# Designing a minibinder against a DUF1244 protein

The target is a DUF1244 domain-containing protein from Erythrobacteraceae.

Target sequence: MTTNAPDALDQLDDAVAAEAFRRLVRHLRHRHDAQNIELMGLAGFCRNCLADWIRDAGFEGDKLAARELIHGMPMDEWKSTRQAPATEEQLARMEASIAKNRVE

Starting binder: QSAYERVMNAAKEEFITARSAIENGFYGDIDDMKALLKYIPKSSAKKAKKEGASEKETAEIKKFAEKEAKELIKLLEEVEAAFN

Here is the predicted structure of the unmutated complex.
């Protein structure tokens, strides 16, 4: 294990990282067929997590403002036009995925 | 370790994980997380039956999970409200 080695990601230029992040967010807006619960089930995070992360990084808006920034529209509009109720399959996948988020 | 003990311990671990996700803000959409918390009692009871727990043991596991889910839904609502 190389936990003492520098992580090259820490050296990535901030402007490059910022542009890549914006591209990621716009792609996730485009791929609205990928529900937040499906992202949670696959990878343990979703668009709402990205909203929390920009707040953690210093975004001065409240949680709703951050969520609307990430989703590219009012959250009421996203939930009514893009989001479907969770299915049992999606819940089962999310259940298993959240367990994997714990880091000892 | 009996089927009852395995499934009850797994349910306890699942709620520890869910509590951590809620407390750290790692719960996704609130409606989805509420649905997940309400699903856990059903999934735990199903697992208990599949592993051979008695009807009484299965009911005890489901009752435990229902109580835990209600507690965490309250916590989730408090966490979600704190950002408004």
């Amino acid at each position: 294990m190389t936990t003492n080695a520098p992580d090259a990601l820490d050296q990535l230029d901030d402007a490059v990282a910022a542009e890549a992040f914006r591209r990621l967010v716009r792609h996730l807006r485009h791929r609205h067929d990928a529900q937040n619960i499906e992202l949670m089930g696959l990878a343990g995070f979703c668009r709402n997590c990205l909203a929390d992360w920009i707040r953690d990084a210093g975004f001065e808006g409240d949680k709703l403002a951050a969520r609307e920034l990430i989703h590219g529209m009012p959250m009421d509009e996203w939930k009514s036009t893009r989001q479907a109720p969770a299915t049992e399959e999606q819940l089962a996948r999310m259940e298993a995925s959240i367990a994997k988020n714990r880091v000892e | 370790q009996s089927a009852y003990e395995r499934v009850m311990n797994a349910a306890k671990e699942e709620f520890i994980t869910a509590r951590s996700a809620i407390e750290n803000g790692f719960y996704g959409d609130i409606d989805d997380m509420k649905a997940l918390l309400k699903y856990i009692p059903k999934s735990s009871a199903k697992k208990a039956k599949k592993e051979g727990a008695s009807e009484k043991e299965t009911a005890e596991i489901k009752k435990f999970a229902e109580k835990e889910a209600k507690e965490l839904i309250k916590l989730l609502e408090e966490v979600e409200a704190a950002f408004n």

All structures and binding outcomes here are computed predictions, not measurements.

## The binder's first two helices and their connecting loop

Problem: The starting binder is the reference, meaning the best design so far. Its Thr17 touches target Ile98 and hydrogen-bonds to target Arg102, while its Ala35 meets target Leu91. Will a candidate with Thr17 to Asp and Ala35 to Val bind worse?

Solution: No, about equally, by prediction, so the reference stays. Asp17 touches target Ala99 and forms a salt bridge with target Arg102, and Val35 still meets target Leu91. Contacts lost elsewhere may offset the new charge pair.

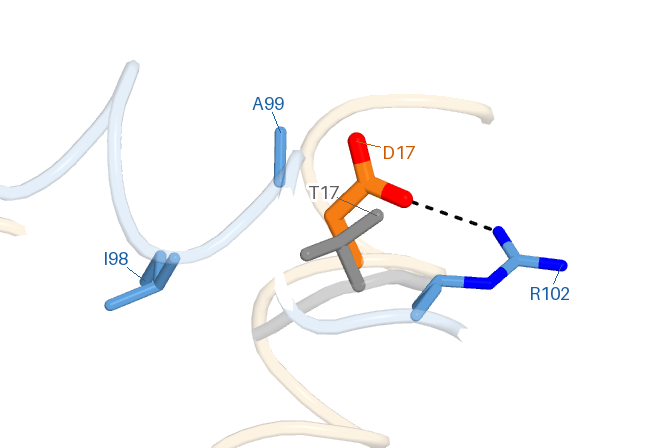
Thr17 to Asp, with the old side chain gray, the new one orange, and target Ile98, Ala99 and Arg102 blue. In every panel, a dashed line is a polar contact in that particular model; only those that persist from model to model count as bonds in the text.

Problem: Binder Ile30 grazes target Lys79. Is Ile30 to Leu affinity-enhancing, affinity-reducing or affinity-neutral?

Solution: Affinity-neutral, as modelled, and not kept. Leu30 makes no lasting contact, although binder Asp31 gains a salt bridge with target Lys79.

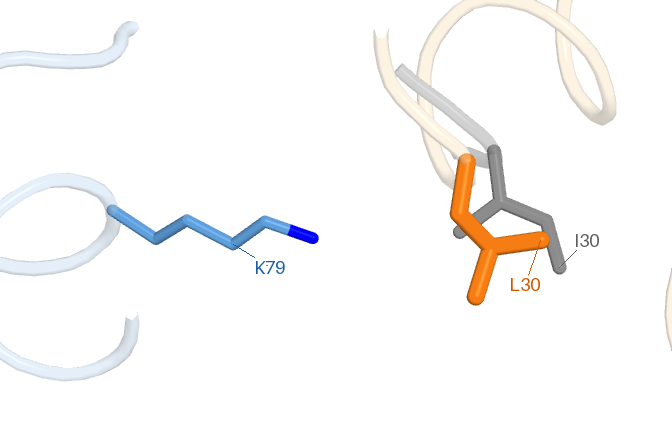
Ile30 to Leu beside target Lys79.

Problem: Binder Phe26 rests against target Cys49, Trp53 and Asn101, and binder Leu36 against target Leu91, Met94 and Glu95. If the reference acquires Phe26 to Asn and Leu36 to His, which way would binding move?

Solution: Sharply downward, by prediction, so both are dropped. The binder cannot be placed reliably. Making two hydrophobic contacts polar is a plausible cause, but their effects cannot be separated.

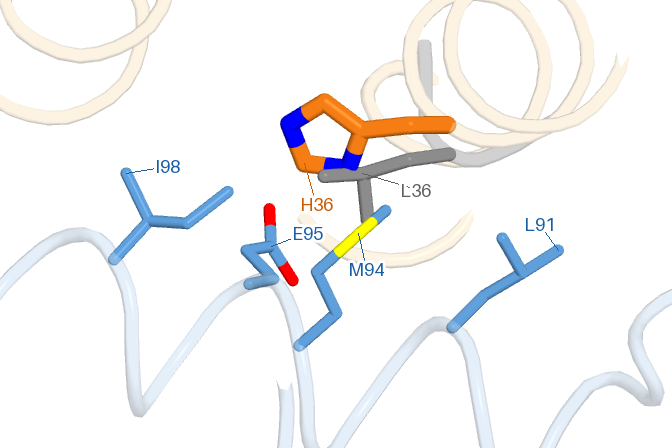
Leu36 to His with target Leu91, Met94, Glu95 and Ile98.

## The binder's tail and second helix

Problem: Binder Phe83 leans on target Lys63. Is the Phe83 to Asn candidate going to bind worse?

Solution: No, it is predicted to bind better and becomes the reference. Asn83 only brushes target Arg55, Asp62 and Lys63. Binder Asp31 gains a salt bridge with target Lys79, and binder Val79 a backbone hydrogen bond with target Lys63. A small polar group may suit these charged surroundings.

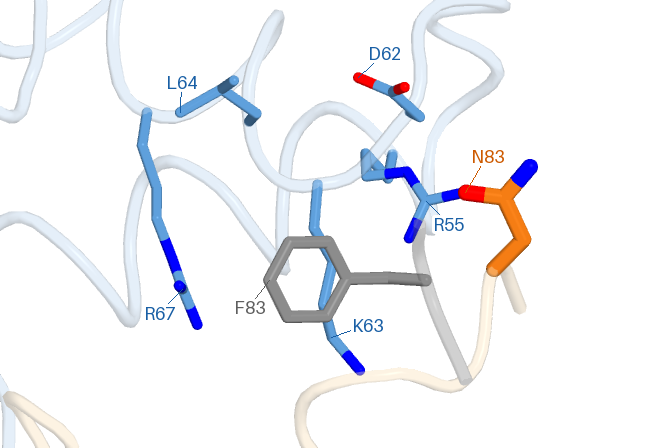
Phe83 to Asn near target Arg55, Asp62 and Lys63.

Problem: Binder Tyr39 lies against target Glu88 and Leu91. How should Tyr39 to Phe be categorised?

Solution: As affinity-neutral in the prediction, so Tyr39 stays. Phe39 keeps both contacts, suggesting the hydroxyl adds little.

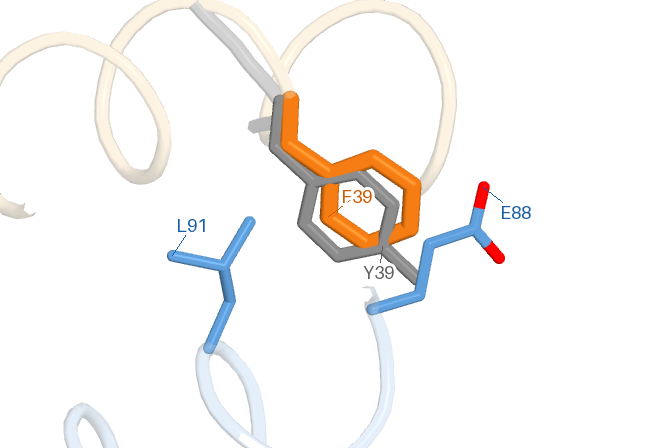
Tyr39 to Phe against target Glu88 and Leu91.

Problem: Binder Asn83 skims target Arg55, Asp62 and Lys63. Where would Asn83 to His take binding?

Solution: Probably nowhere; the prediction is flat and Asn83 remains. His83 makes a backbone hydrogen bond with target Arg55, without evident benefit.

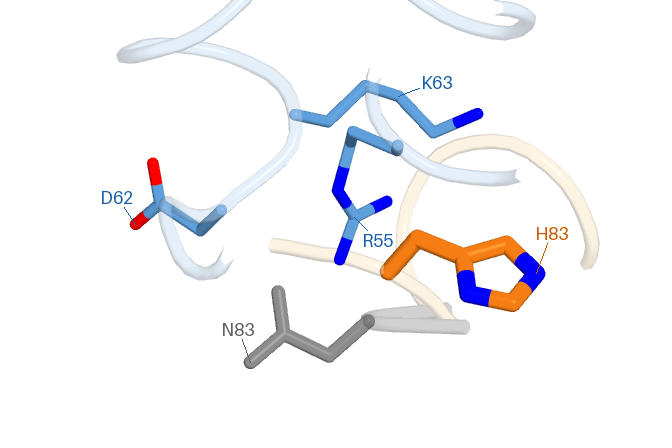
Asn83 to His near target Arg55, Asp62 and Lys63.

## Around target Asn48, Leu91 and Met94

Problem: Binder Gly28, in the loop, has a backbone hydrogen bond with target Asn48, and binder Ala35 touches target Leu91. Will Gly28 to Trp with Ala35 to Val bind worse?

Solution: Yes, far worse in the model, and neither is kept. Trp28 retains the bond and reaches target Met40, Cys46 and Met94, while Val35 stays on target Leu91. However, binder Asp29 and Asp32 lose target Gln83 and Ile37, respectively. The bulky ring may displace the loop, though neither mutation is tested alone.

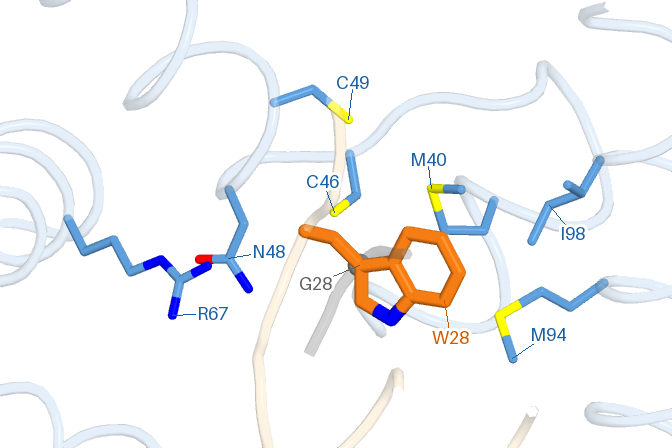
Gly28 to Trp among target Met40, Cys46, Asn48 and Met94.

Problem: Binder Tyr27 lightly contacts target Met40, Lys63, Arg67 and Met94, while the binder's terminal Asn84 has no regular partner. Which category fits Tyr27 to Phe with Asn84 to Asp?

Solution: Affinity-neutral, as computed, leaving the reference unchanged. Phe27 grazes target Met40 and Met94, and Asp84 grazes target Arg55, perhaps too lightly to matter.

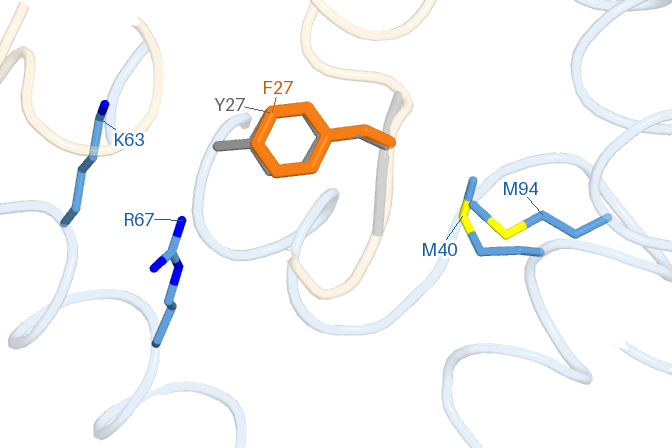
Tyr27 to Phe near target Met40, Lys63, Arg67 and Met94.

Problem: On the binder's second helix, Ile30 brushes target Lys79, and Met33 brushes target Met94 and Ile98. With Ile30 to Val and Met33 to Phe, which way would binding move?

Solution: It is expected to stay level, so neither carries forward. Val30 still just reaches target Lys79, and Phe33 settles against target Ile98, a closer contact that apparently adds little.

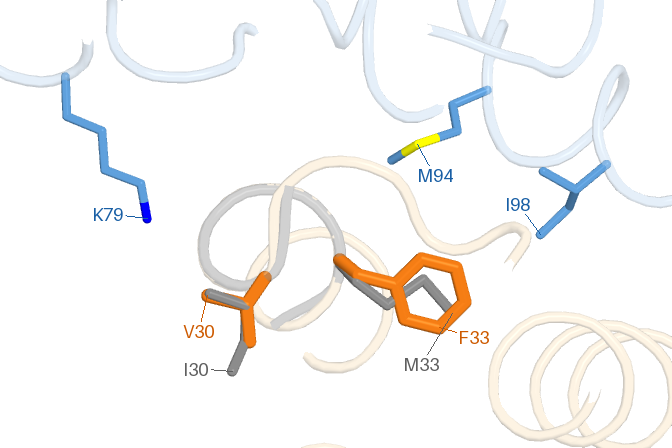
Met33 to Phe and Ile30 to Val with target Lys79, Met94 and Ile98.

Problem: In this reference, binder Leu36 sits against target Leu91 and Glu95. Is Leu36 to Gln going to bind worse?

Solution: Yes, predicted binding is far worse, so Leu36 stays. Gln36 touches target Leu91, Met94 and Glu95, but binder Tyr39 loses target Leu91 and binder Asp31 loses its salt bridge. Burying a polar amide among hydrophobic side chains is probably costly even when it fits.

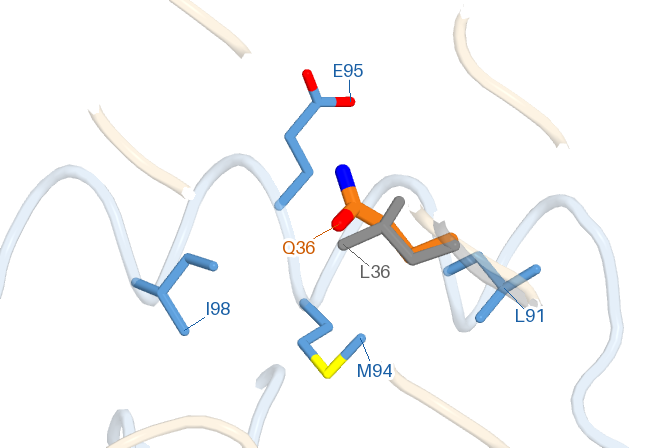
Leu36 to Gln among target Leu91, Met94, Glu95 and Ile98.

Problem: Binder Ala35 rests on target Leu91. Does Ala35 to Phe enhance affinity, reduce it or leave it alone?

Solution: It reduces predicted affinity and is discarded. Phe35 meets target Leu91, but binder Tyr39 no longer does, and binder Val79 loses its bond with target Lys63. The ring may crowd Tyr39, one helical turn away.

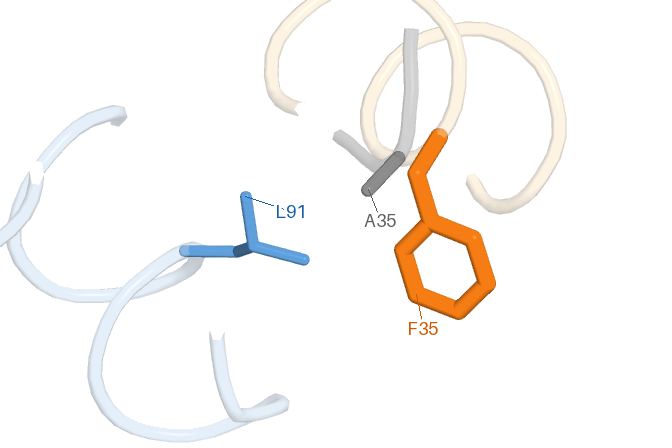
Ala35 to Phe against target Leu91.

## Around target Glu95, Arg102 and Trp53

Problem: Binder Glu14, on the first helix, presses against the likewise negative target Glu95, and binder Asn84 has no stable contact. If the reference acquires Glu14 to Ser and Asn84 to Tyr, where would binding go?

Solution: Upward, by prediction, making this the reference. Ser14 hydrogen-bonds to target Glu95, while Tyr84 only skims target Lys63. Relief of charge repulsion is plausible, but neither mutation can be credited alone.

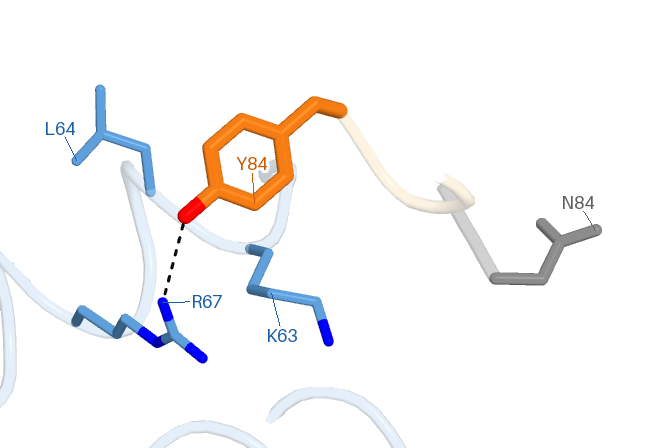
Asn84 to Tyr near target Lys63, Leu64 and Arg67, with the old binder overlaid on the new pose.

Problem: Binder Met33 grazes target Met94 and Ile98, and binder Leu36 nestles against target Leu91, Met94 and Glu95. Will Met33 to Ala with Leu36 to Pro bind worse?

Solution: Yes, far worse as modelled, and the reference stands. Ala33 scarcely reaches target Met94, and Pro36 only brushes target Met94 and Glu95. Binder Ser14 loses its hydrogen bond, and binder Tyr39 leaves target Glu88 and Leu91. Proline may distort the second helix, and both mutations remove hydrophobic surface.

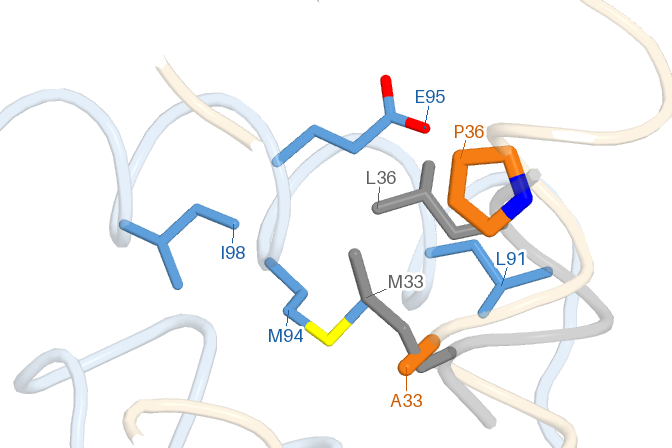
Leu36 to Pro and Met33 to Ala with target Leu91, Met94, Glu95 and Ile98.

Problem: Binder Thr17 now touches target Ile98 and Ala99, and binder Phe26 touches target Asn101. How should Thr17 to Ser with Phe26 to Met be categorised?

Solution: As affinity-enhancing in the prediction, so both join the reference. Ser17 keeps those contacts and hydrogen-bonds to target Arg102, while Met26 lies against target Cys49 and Trp53. Flexible methionine may fit that hydrophobic patch better, though either mutation could be responsible.

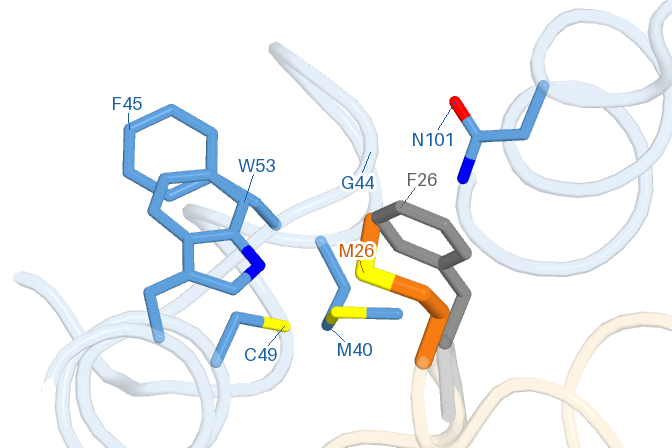
Phe26 to Met near target Cys49, Trp53 and Asn101.

## The interface rim

Problem: Binder Ala18 skims target Ile98, and binder Tyr27 skims target Met40, Lys63, Arg67 and Met94. Which way would Ala18 to Ile with Tyr27 to Leu move binding?

Solution: Probably neither way; computed binding is flat and the reference holds. Both new side chains make only glancing contacts. Binder Met33 and Ile40 gain packing, perhaps offset as binder Met26 loses target Cys49 and binder Gly28 loses target Asn48.

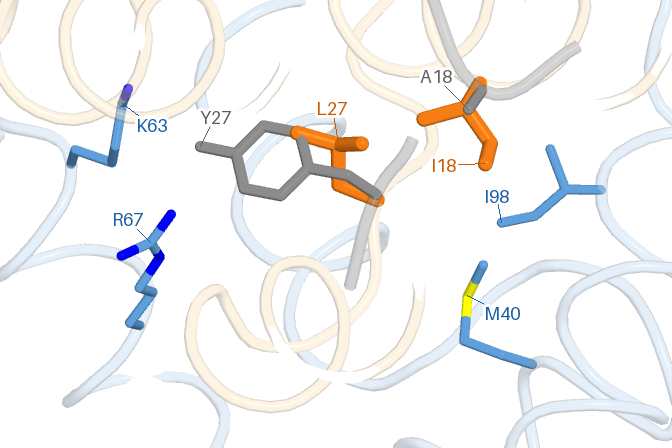
Tyr27 to Leu and Ala18 to Ile with target Met40, Lys63, Arg67 and Ile98.

Problem: Binder Lys42, on the second helix, has no lasting contact, and binder Val79, on the third, grazes target Lys63. Is Lys42 to Gly with Val79 to Glu going to bind worse?

Solution: No, about equally in the model, and neither is adopted. Gly42 also lacks a partner. Glu79 makes a backbone hydrogen bond with target Lys63, as valine does in an earlier reference, so it may offer little new.

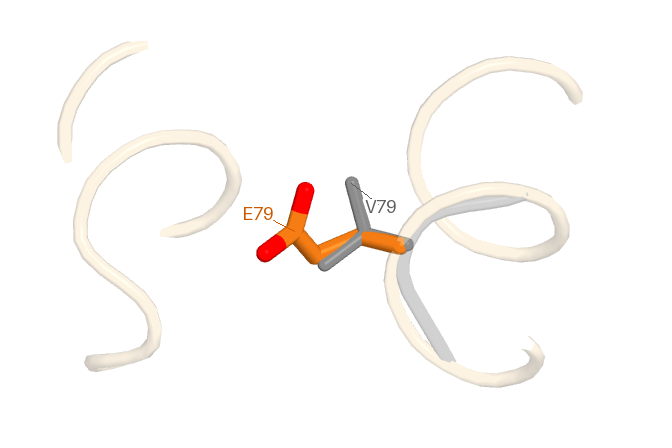
Val79 to Glu, with no target residue close enough to draw.

Problem: Binder Tyr39 covers target Glu88, Leu91 and Ala92, and binder Tyr84 brushes target Asp62 and Lys63. Which category fits Tyr39 to Phe with Tyr84 to Gln?

Solution: Affinity-neutral, by prediction, so both tyrosines stay. Phe39 keeps the same partners, and Gln84 lightly touches target Arg55 and Asp62. Neither position seems to need tyrosine specifically.

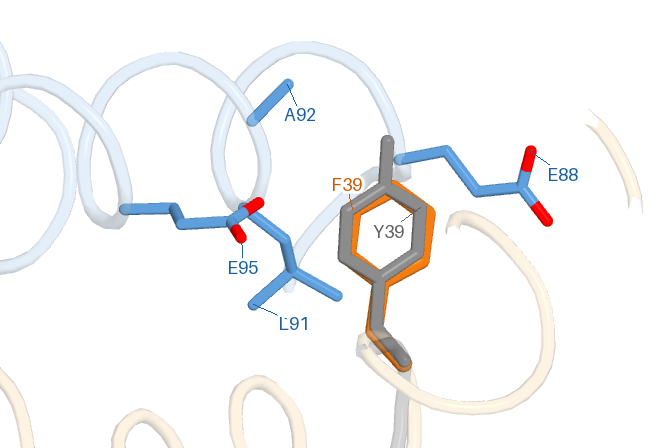
Tyr39 to Phe with target Glu88, Leu91, Ala92 and Glu95.

## The whole interface

The best design carries Glu14 to Ser, Thr17 to Ser, Phe26 to Met, Phe83 to Asn and Asn84 to Tyr. It is predicted to bind far better than the start, with a confidently modelled interface.

Final binder: QSAYERVMNAAKESFISARSAIENGMYGDIDDMKALLKYIPKSSAKKAKKEGASEKETAEIKKFAEKEAKELIKLLEEVEAANY

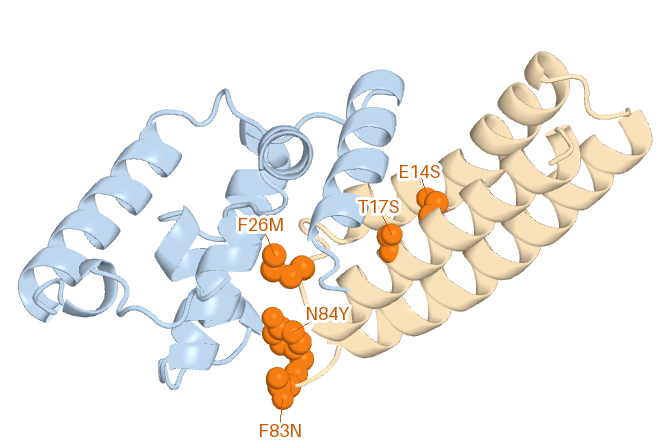
The final complex, with the target pale blue, the binder pale orange and the changed side chains as orange spheres.

The predictions favor a hydrophobic face on the binder's second helix over target Leu91 and Met94: leucine at 36, a small residue at 35 and an aromatic ring at 39. In the binder's loop, they favor a hydrophobic side chain at 26 against target Cys49 and Trp53, with glycine at 28 beside target Asn48. Small polar residues at binder positions 14 and 17 appear to suit target Glu95 and Arg102, although the evidence at 14, 17, 26 and 28 comes from paired mutations. At binder position 83, asparagine or histidine is preferred to phenylalanine.

Binder Glu13, Asp29 and Glu80 form modelled salt bridges with target Arg102, Lys79 and Arg67, respectively, but no candidate tests them. The predictions argue against polar residues or proline at binder position 36 and a large ring at 35. Less certainly, they discourage bulk at 28, a polar side chain at 26 and a negative charge facing target Glu95.